# Nanobody swaps against an exposed strand and its acidic edge on a sugar-nucleotide hydrolase

The target is UDP-2,4-diacetamido-2,4,6-trideoxy-beta-L-altropyranose hydrolase from Arcobacteraceae, perhaps a single domain of it. All structures and binding outcomes discussed here come from a structure prediction model; none is measured.

Target sequence: MKKILFRCDSSSTIGLGHVKRCLVLAKRLEEQNKDLHIAFSTLDLKGNINQEILKNGFVIYFLKDTNVNFLNDILKKQGIDFLIIDSYDIDDVFEKNIK

The binder is a nanobody, numbered sequentially along the chain shown.

Starting binder sequence: QVQLVESGGGLVQAGGSLRLSCAASESTPDISAMGWFRQAPGPEREFVATISFDFGNTYYRNSVKGRFTISRDNAKNTVYLQMNNMKPEDTAVYYCAAWDSRGLFRLNDADYWGQGTQVTVSS

The two are predicted to dock like this:
Amino acid sequence: MKKILFRCDSSSTIGLGHVKRCLVLAKRLEEQNKDLHIAFSTLDLKGNINQEILKNGFVIYFLKDTNVNFLNDILKKQGIDFLIIDSYDIDDVFEKNIK
Amino acid sequence: QVQLVESGGGLVQAGGSLRLSCAASESTPDISAMGWFRQAPGPEREFVATISFDFGNTYYRNSVKGRFTISRDNAKNTVYLQMNNMKPEDTAVYYCAAWDSRGLFRLNDADYWGQGTQVTVSS
């Protein structure tokens, strides 16, 4: 079983588009391969739509902040095979350290 | 060690209501969220509802959203689950759960557990 983690946020200031796009892709991947475990890692921000992630049946691992070490711990401990990121707030250093 | 004490379980007719309470001990470490899970015969323990303490965000299992409401009394370190329009499929042992502020907050497991309270919905 392959484990996929989506990294995206929503809030009253960030908006909802990142999570909505990730949900569309996650549903398409789930339709194409039933042997996937799909999870989301997101901040627990004011005005988020994280409930929509749960509505679609996906697990959430909440982040405390944007420190790359916390995300790396999730990747290792949960045995994540693929990371998909949709955020303008994640800088180049964050992406290089994860991969 | 966090001590969680549930109360309010019992027998209710379908369409009825129950209110669960969970009090956390005063000597507990920092807790960042509290919530409820349930376990019916056969399946694993399943998430029901949580309330996070930073912004008061609430999250619900799809099958209970709109019927169940989680709330918190900050002054008493207590959370409540108001369960309305109950259905026989809501029958389960309900467990209070809590998350340590230093741990991983995820909705498929928790850091601390209560002993459970039986909720039975008759048709």
């Amino acid at each position: 079983m392959k484990k996929i983690l989506f990294r995206c946020d929503s809030s009253s200031t960030i908006g909802l588009g990142h999570v909505k796009r990730c949900l569309v892709l996650a549903k398409r991947l789930e339709e194409q391969n039933k042997d996937l475990h799909i999870a989301f890692s997101t901040l627990d921000l004011k005005g988020n739509i994280n409930q929509e992630i749960l509505k679609n049946g996906f697990v959430i691992y909440f982040l405390k902040d944007t420190n790359v070490n916390f995300l790396n711990d999730i990747l290792k401990k949960q045995g994540i095979d693929f990371l998909i990121i949709d955020s303008y707030d994640i800088d180049d250093v964050f992406e290089k350290n994860i991969k | 060690q966090v001590q969680l004490v549930e109360s309010g379980g019992g027998l209710v007719q379908a369409g009825g209501s129950l209110r669960l309470s969970c009090a956390a001990s005063e000597s507990t470490p920092d807790i960042s969220a509290m919530g409820w899970f349930r376990q019916a015969p056969g399946p694993e323990r399943e998430f029901v509802a949580t309330i996070s303490f930073d912004f008061g965000n609430t999250y619900y299992r799809n099958s209970v959203k709109g019927r169940f409401t989680i709330s918190r009394d900050n002054a008493k370190n207590t959370v409540y689950l108001q369960m309305n329009n109950m259905k026989p499929e809501d029958t389960a042992v309900y467990y209070c759960a809590a998350w340590d502020s230093r741990g991983l907050f995820r909705l498929n497991d928790a850091d601390y557990w209560g002993q459970g309270t039986q909720v039975t919905v008759s048709s």

The site poses a mixed chemical problem. Its centre is a target strand, V59 to L63, whose side chains are largely nonpolar and whose backbone can pair with another chain. Around it lie the helix residues L54, F70 and I74, while D44, K46, K64 and D73 bring charge to the edges. A binder has to cover greasy surface without leaving these charged groups poorly matched.

In the starting model, the binder's CDR3 lies along the strand. Binder F105 pairs backbone to backbone with target F62 and also packs against it, L107 packs on L54 and F62, and L104 packs on Y61 and I74. CDR2 handles the polar edge, where S52, N57 and Y59 all hydrogen-bond to D44.

## G103R

Binder G103 sits in CDR3 and makes only faint contact with target K64. The swap replaces a residue with no side chain by a long, positively charged one. What G103R does to binding, by prediction, is weaken it greatly, so the starting design remains the current lead. The model settles on no reliable pose, so there are no new contacts to read. Positive charge arriving near K64 may be unfavourable here, though this is only an inference.

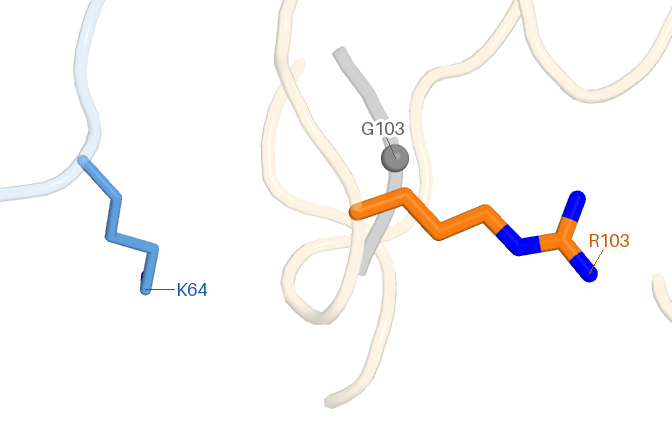
G103R near target K64, with the old side chain in gray, the new one in orange and the target in blue. Dashes in these pictures mark polar contacts in a single prediction; only those that persist from model to model count as bonds in the text.

## F105K, L107H, N108R

This variant changes three CDR3 residues. F105 pairs with and packs on F62, L107 packs on L54 and F62, and N108 lightly touches V59 and Y61. The triple swap is worth a look, because it is predicted to impair binding to the target severely; the current lead stays. No dependable placement emerges for the new side chains. A likely reason is that lysine and histidine are more polar than the residues they replace over nonpolar ground, but the three effects cannot be separated.

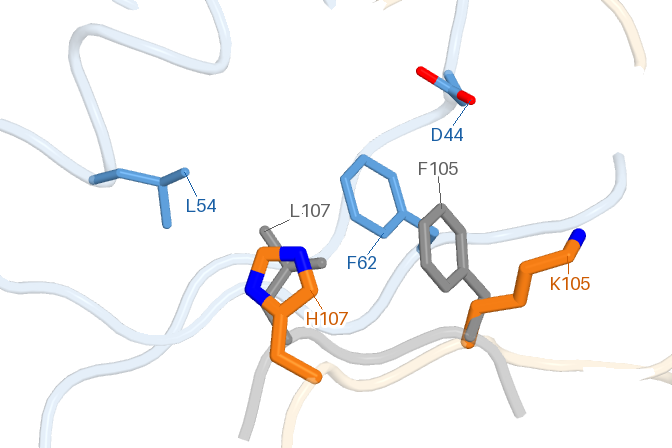
F105K and L107H laid onto the earlier pose, with target D44, L54 and F62.

## S52Q, S101D, F105I

S52, in CDR2, hydrogen-bonds to D44. S101, in CDR3, uses its backbone to hydrogen-bond to K64, and F105 pairs with and packs on F62. Together the swaps yield a binder that, compared to the current lead, is predicted to grip the target far less firmly, and they are not carried forward. The modelled pose is too uncertain to give contacts. Isoleucine keeps F105's nonpolar character but loses its aromatic ring, which may contribute; the variant does not isolate that effect.

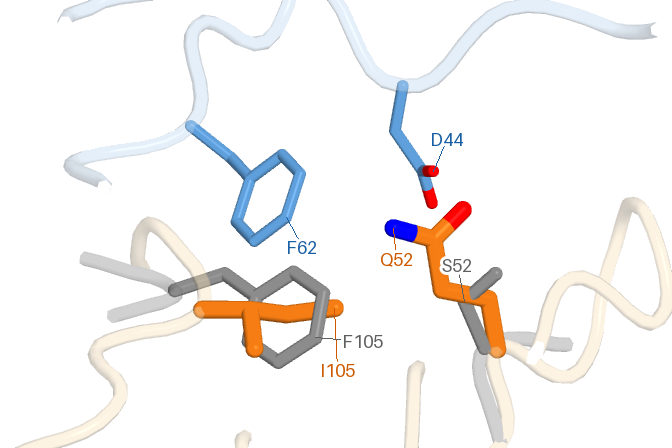
S52Q and F105I laid onto the earlier pose, with target D44 and F62.

## S52F, Y59M

Both residues belong to CDR2. S52 hydrogen-bonds to D44, while Y59 hydrogen-bonds to D44, N48 and N50 and packs on D44, N50, L54 and F62. According to the structural model, S52F with Y59M sharply decreases binding to the target, leaving the current lead in place. Again no trustworthy pose results. Both swaps remove a hydroxyl group beside a polar, acidic patch, a plausible shared cause, although neither is tested alone.

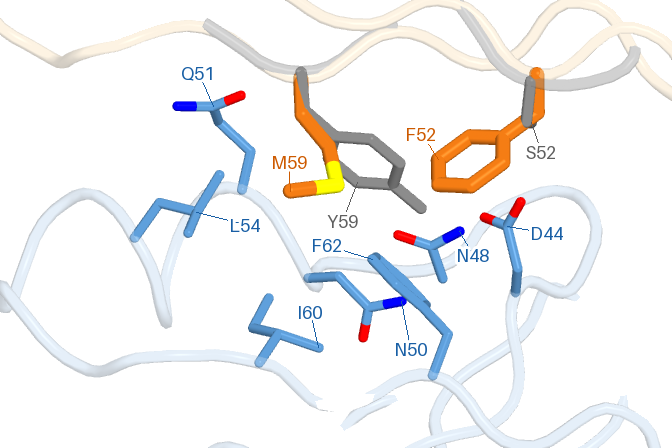
S52F and Y59M laid onto the earlier pose, with target D44, N48, N50, Q51, L54, I60 and F62.

## F55H, F105Y

F55, in CDR2, packs on L45 and K46, and F105 has its familiar pairing and packing with F62. Carrying F55H and F105Y, the complex with the target appears more stable than the current lead in the prediction, a plain gain. Both swaps are carried forward.

Y105 keeps the contacts of F105, whereas H55 touches D44, L45 and K46 only lightly. Elsewhere, F47 now packs on L54, L107 pairs with the backbone of I60 and N108 packs on V59, while N62 loses its bond to the backbone of L54. Histidine and tyrosine both keep an aromatic ring while adding polarity, which may suit this mixed surface. The gain belongs to the pair, not to either swap.

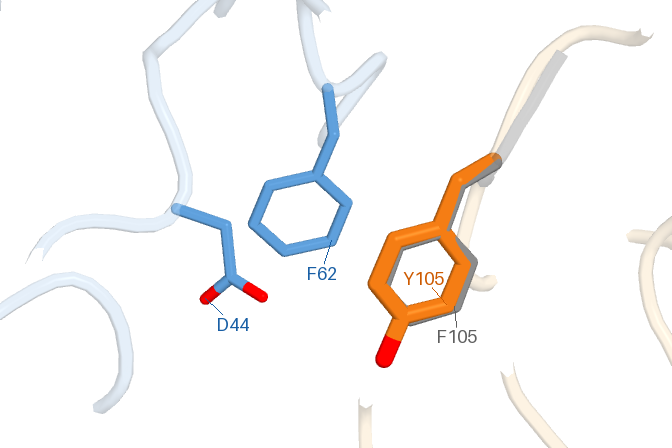
F105Y beside target D44 and F62.

## L104F

L104 occupies CDR3 and packs on Y61 and I74. As a single mutant, L104F is classified by the model as affinity-enhancing, again a plain improvement, and it joins the current lead.

F104 packs on Y61, L63, D73 and I74, a wider footprint than leucine has. The larger aromatic side chain probably covers more of this nonpolar pocket. Other contacts shift too: H55 now packs on L45 and G103 pairs with the backbone of K64, but F47 loses L54 and L107 loses its pairing with I60.

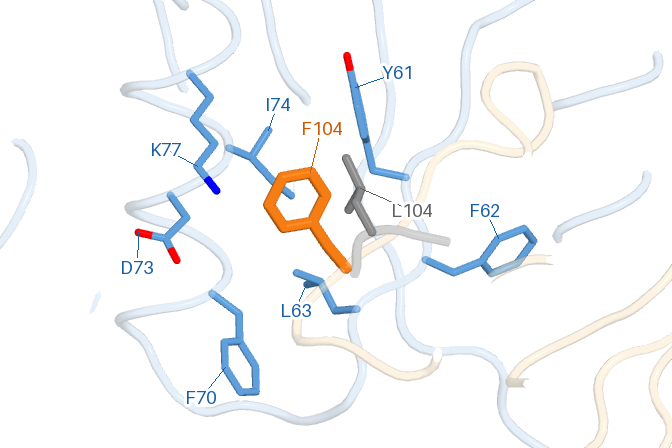
L104F among target Y61, F62, L63, F70, D73, I74 and K77.

## R106M, L107A

These neighbours lie in CDR3. R106 packs on V59 and Y61, and L107 on L54 and F62. What R106M and L107A do to binding is weaken it by a large predicted margin, so the current lead is unchanged. M106 only grazes I60 and F62, and A107 holds no steady contact with the target. Alanine is probably too small to replace leucine's nonpolar cover, but the methionine swap could share the blame.

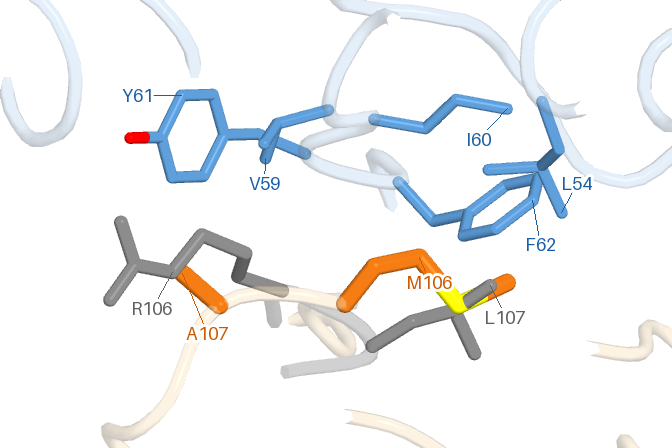
R106M and L107A near target L54, V59, I60, Y61 and F62.

## F104I

In the current lead, F104 packs on Y61, L63, D73 and I74. F104I is worth a look, because it is predicted to impair binding to the target severely; phenylalanine stays. I104 still packs on Y61 and I74 and gains F70, but loses L63 and D73, and the backbone pairing of G103 with K64 also disappears. Isoleucine is nonpolar but smaller and not aromatic, so poorer filling of the site is a reasonable inference. The modest change in contacts does not fully account for so large a drop.

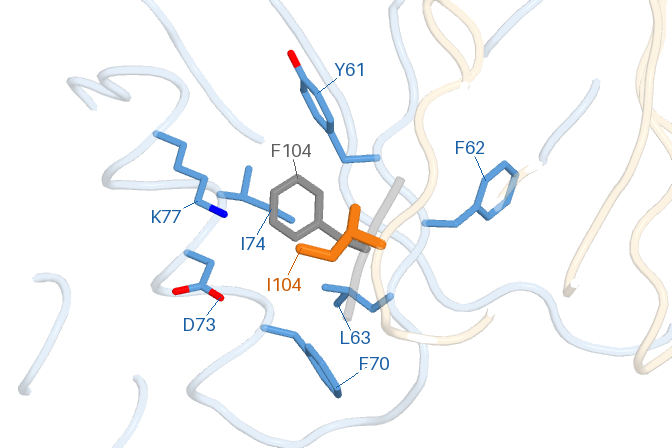
F104I among target Y61, F62, L63, F70, D73, I74 and K77.

## S32G, D54S, G103R

S32, in CDR1, and D54, in CDR2, have no steady contact with the target. G103 pairs with the backbone of K64. The three swaps yield a binder that, compared to the current lead, is predicted to grip the target more firmly, by a plain margin, and all three are carried forward.

G32 still makes no steady contact and S54 only brushes D44. R103 keeps the backbone pairing with K64, packs on F70 and forms a salt bridge with D73, while L107 regains its pairing with I60. Arginine's positive charge matches the acidic D73, which likely helps. Why the same swap fares badly in the starting design is not clear from the contacts, and its share of this gain is not isolated.

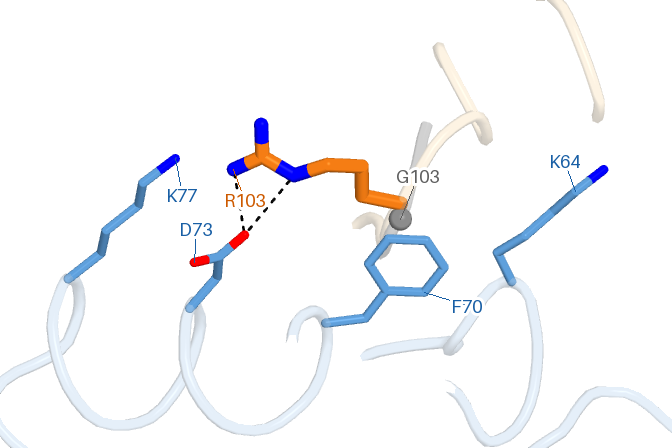
G103R among target K64, F70, D73 and K77.

## H55D

H55, in CDR2, now packs on L45 and K46. According to the structural model, H55D greatly decreases binding to the target, and histidine is retained. No firm pose is found. Aspartate might be expected to welcome K46, but it also places negative charge near D44 and gives up the aromatic ring; either could explain the loss.

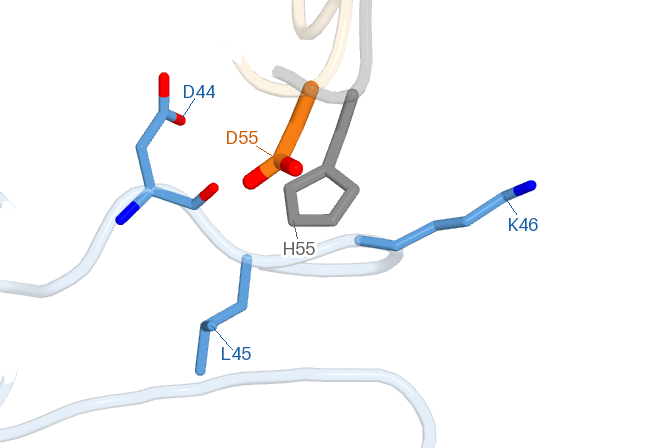
H55D beside target D44, L45 and K46.

## Y105S

Y105 pairs with the backbone of F62 and packs on its side chain. Carrying Y105S, the complex with the target appears far less stable than the current lead in the prediction, so tyrosine stays. S105 keeps the backbone pairing but loses the packing. F104 picks up F62, yet R103 loses both its pairing with K64 and its packing on F70. Serine is small and has no ring, so backbone pairing alone is probably not enough here.

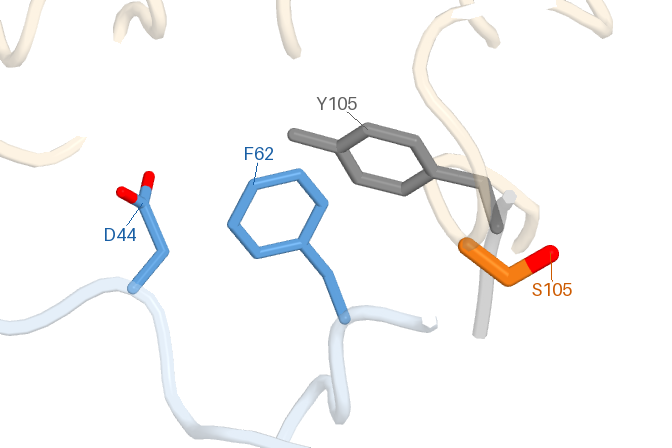
Y105S beside target D44 and F62.

## Y59G

Y59 hydrogen-bonds to D44, N48 and N50, and packs on D44, N50, Q51, L54 and F62. As a single mutant, Y59G is classified as strongly affinity-reducing by the model, and the current lead stands. The pose is not resolved with any confidence. Glycine has no side chain with which to replace tyrosine's polar and aromatic contacts, the likeliest source of the loss.

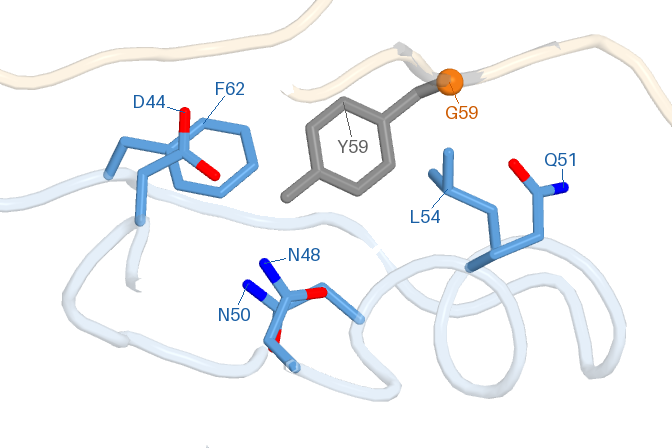
Y59G laid onto the earlier pose, with target D44, N48, N50, Q51, L54 and F62.

## R106M, L107W

R106 packs on V59 and Y61; L107 packs on L54 and F62 and pairs with the backbone of I60. What R106M and L107W do to binding is weaken it, again by a large predicted margin, and neither is kept. M106 packs on Y61 and Q78, and W107 on L54, V59, I60 and F62. Extra packing therefore does not rescue the variant. The bulk of tryptophan may disturb the neighbouring contacts, since N57, Y59 and R103 each lose one, but the methionine swap is again a possible contributor.

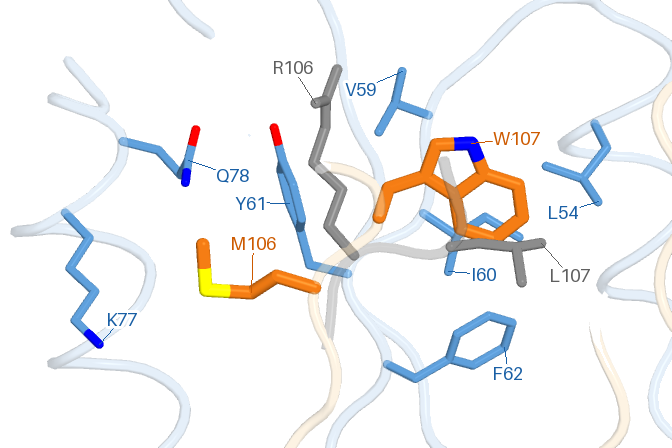
R106M and L107W near target L54, V59, I60, Y61, F62, K77 and Q78.

## R102G, R103G, Y105F

R102 lightly touches K64 and F70. R103 pairs with K64, packs on F70 and bridges to D73, while Y105 pairs with and packs on F62. This triple swap is worth a look, because it is predicted to impair binding to the target severely; the current lead remains. F105 reproduces the contacts of Y105, and G103 keeps the backbone pairing, but the packing on F70 and the salt bridge are gone. Losing arginine's charge opposite D73 is a likely factor, though not an isolated one.

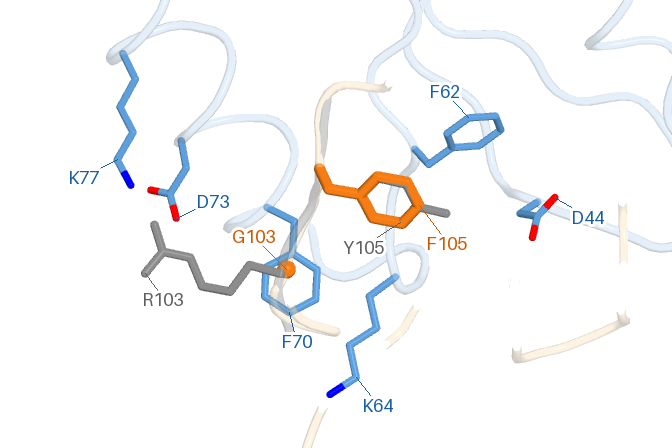
R103G and Y105F among target D44, F62, K64, F70, D73 and K77.

## R106Y

R106 packs on V59 and Y61. R106Y yields a binder that, compared to the current lead, is predicted to grip the target far less firmly, so arginine is kept. Y106 finds no steady contact, and R103 loses its pairing with K64, its packing on F70 and its salt bridge with D73. Tyrosine's different shape and lack of charge seem unsuited to this position, with effects that reach along the loop.

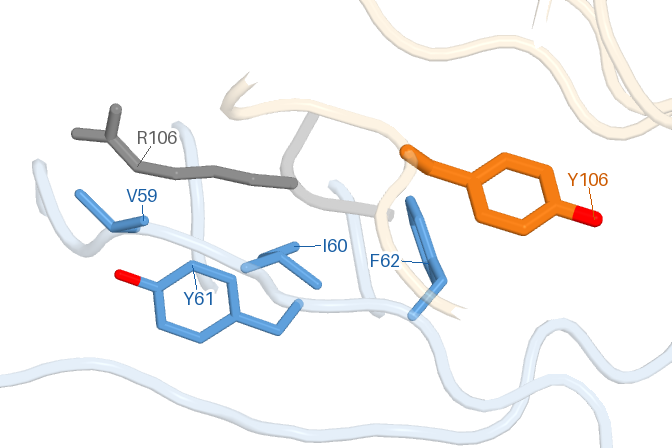
R106Y near target V59, I60, Y61 and F62.

## T58S, Y105P, R106K

T58, in CDR2, barely meets Q51. Y105 pairs with and packs on F62, and R106 packs on V59 and Y61. According to the structural model, the combination greatly decreases binding to the target and is not adopted. No reliable pose supports a contact-level reading. Proline lacks tyrosine's aromatic ring, a likely handicap against F62, but the other two swaps cannot be excluded.

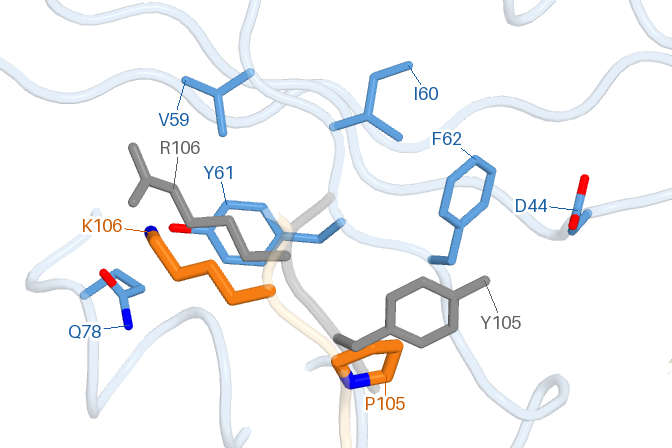
Y105P and R106K laid onto the earlier pose, with target D44, V59, I60, Y61, F62 and Q78.

## The resulting binder

The best design overall is the S32G, D54S, G103R variant, which also carries F55H, F105Y and L104F from earlier steps. It is predicted to bind far better than the starting design, with a confidently modelled interface.

Best binder sequence: QVQLVESGGGLVQAGGSLRLSCAASESTPDIGAMGWFRQAPGPEREFVATISFSHGNTYYRNSVKGRFTISRDNAKNTVYLQMNNMKPEDTAVYYCAAWDSRRFYRLNDADYWGQGTQVTVSS

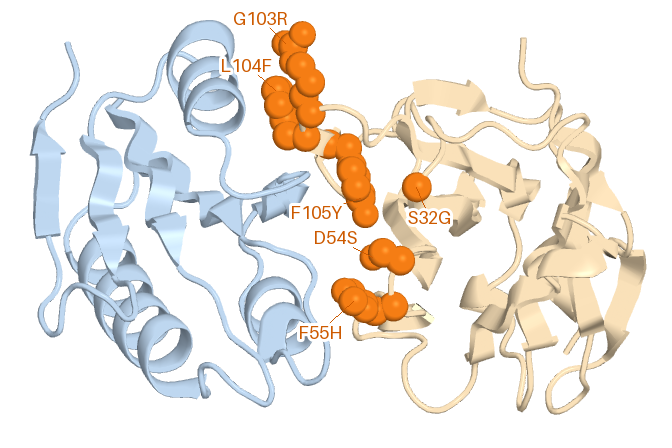
The whole complex, with the target in pale blue, the binder in pale orange and the side chains that differ from the start as orange spheres.

## What this target wants from a binder

The predictions favor a CDR3 that pairs with the target strand and also covers it with side chains. At binder position 105, an aromatic residue suits F62: serine alone is costly even with the pairing intact, and the variants with lysine, isoleucine or proline also fail, though in company. Whether tyrosine beats phenylalanine remains open. Position 104 favors phenylalanine over both leucine and isoleucine. At 107, leucine is the safest choice, since histidine, alanine and tryptophan all appear in losing variants, but never alone. Arginine is favored at 106; tyrosine fails there by itself, while methionine and lysine are tested only in combinations.

At the polar edge, Y59 appears central, as its loss to glycine alone is severe. Keeping S52 is prudent, though its replacements are never isolated. Position 55 accepts histidine in a winning pair but not aspartate, so added negative charge near D44 is best avoided. Arginine at 103 can answer D73, but its value seems to depend on the surrounding design, and its own contribution remains uncertain.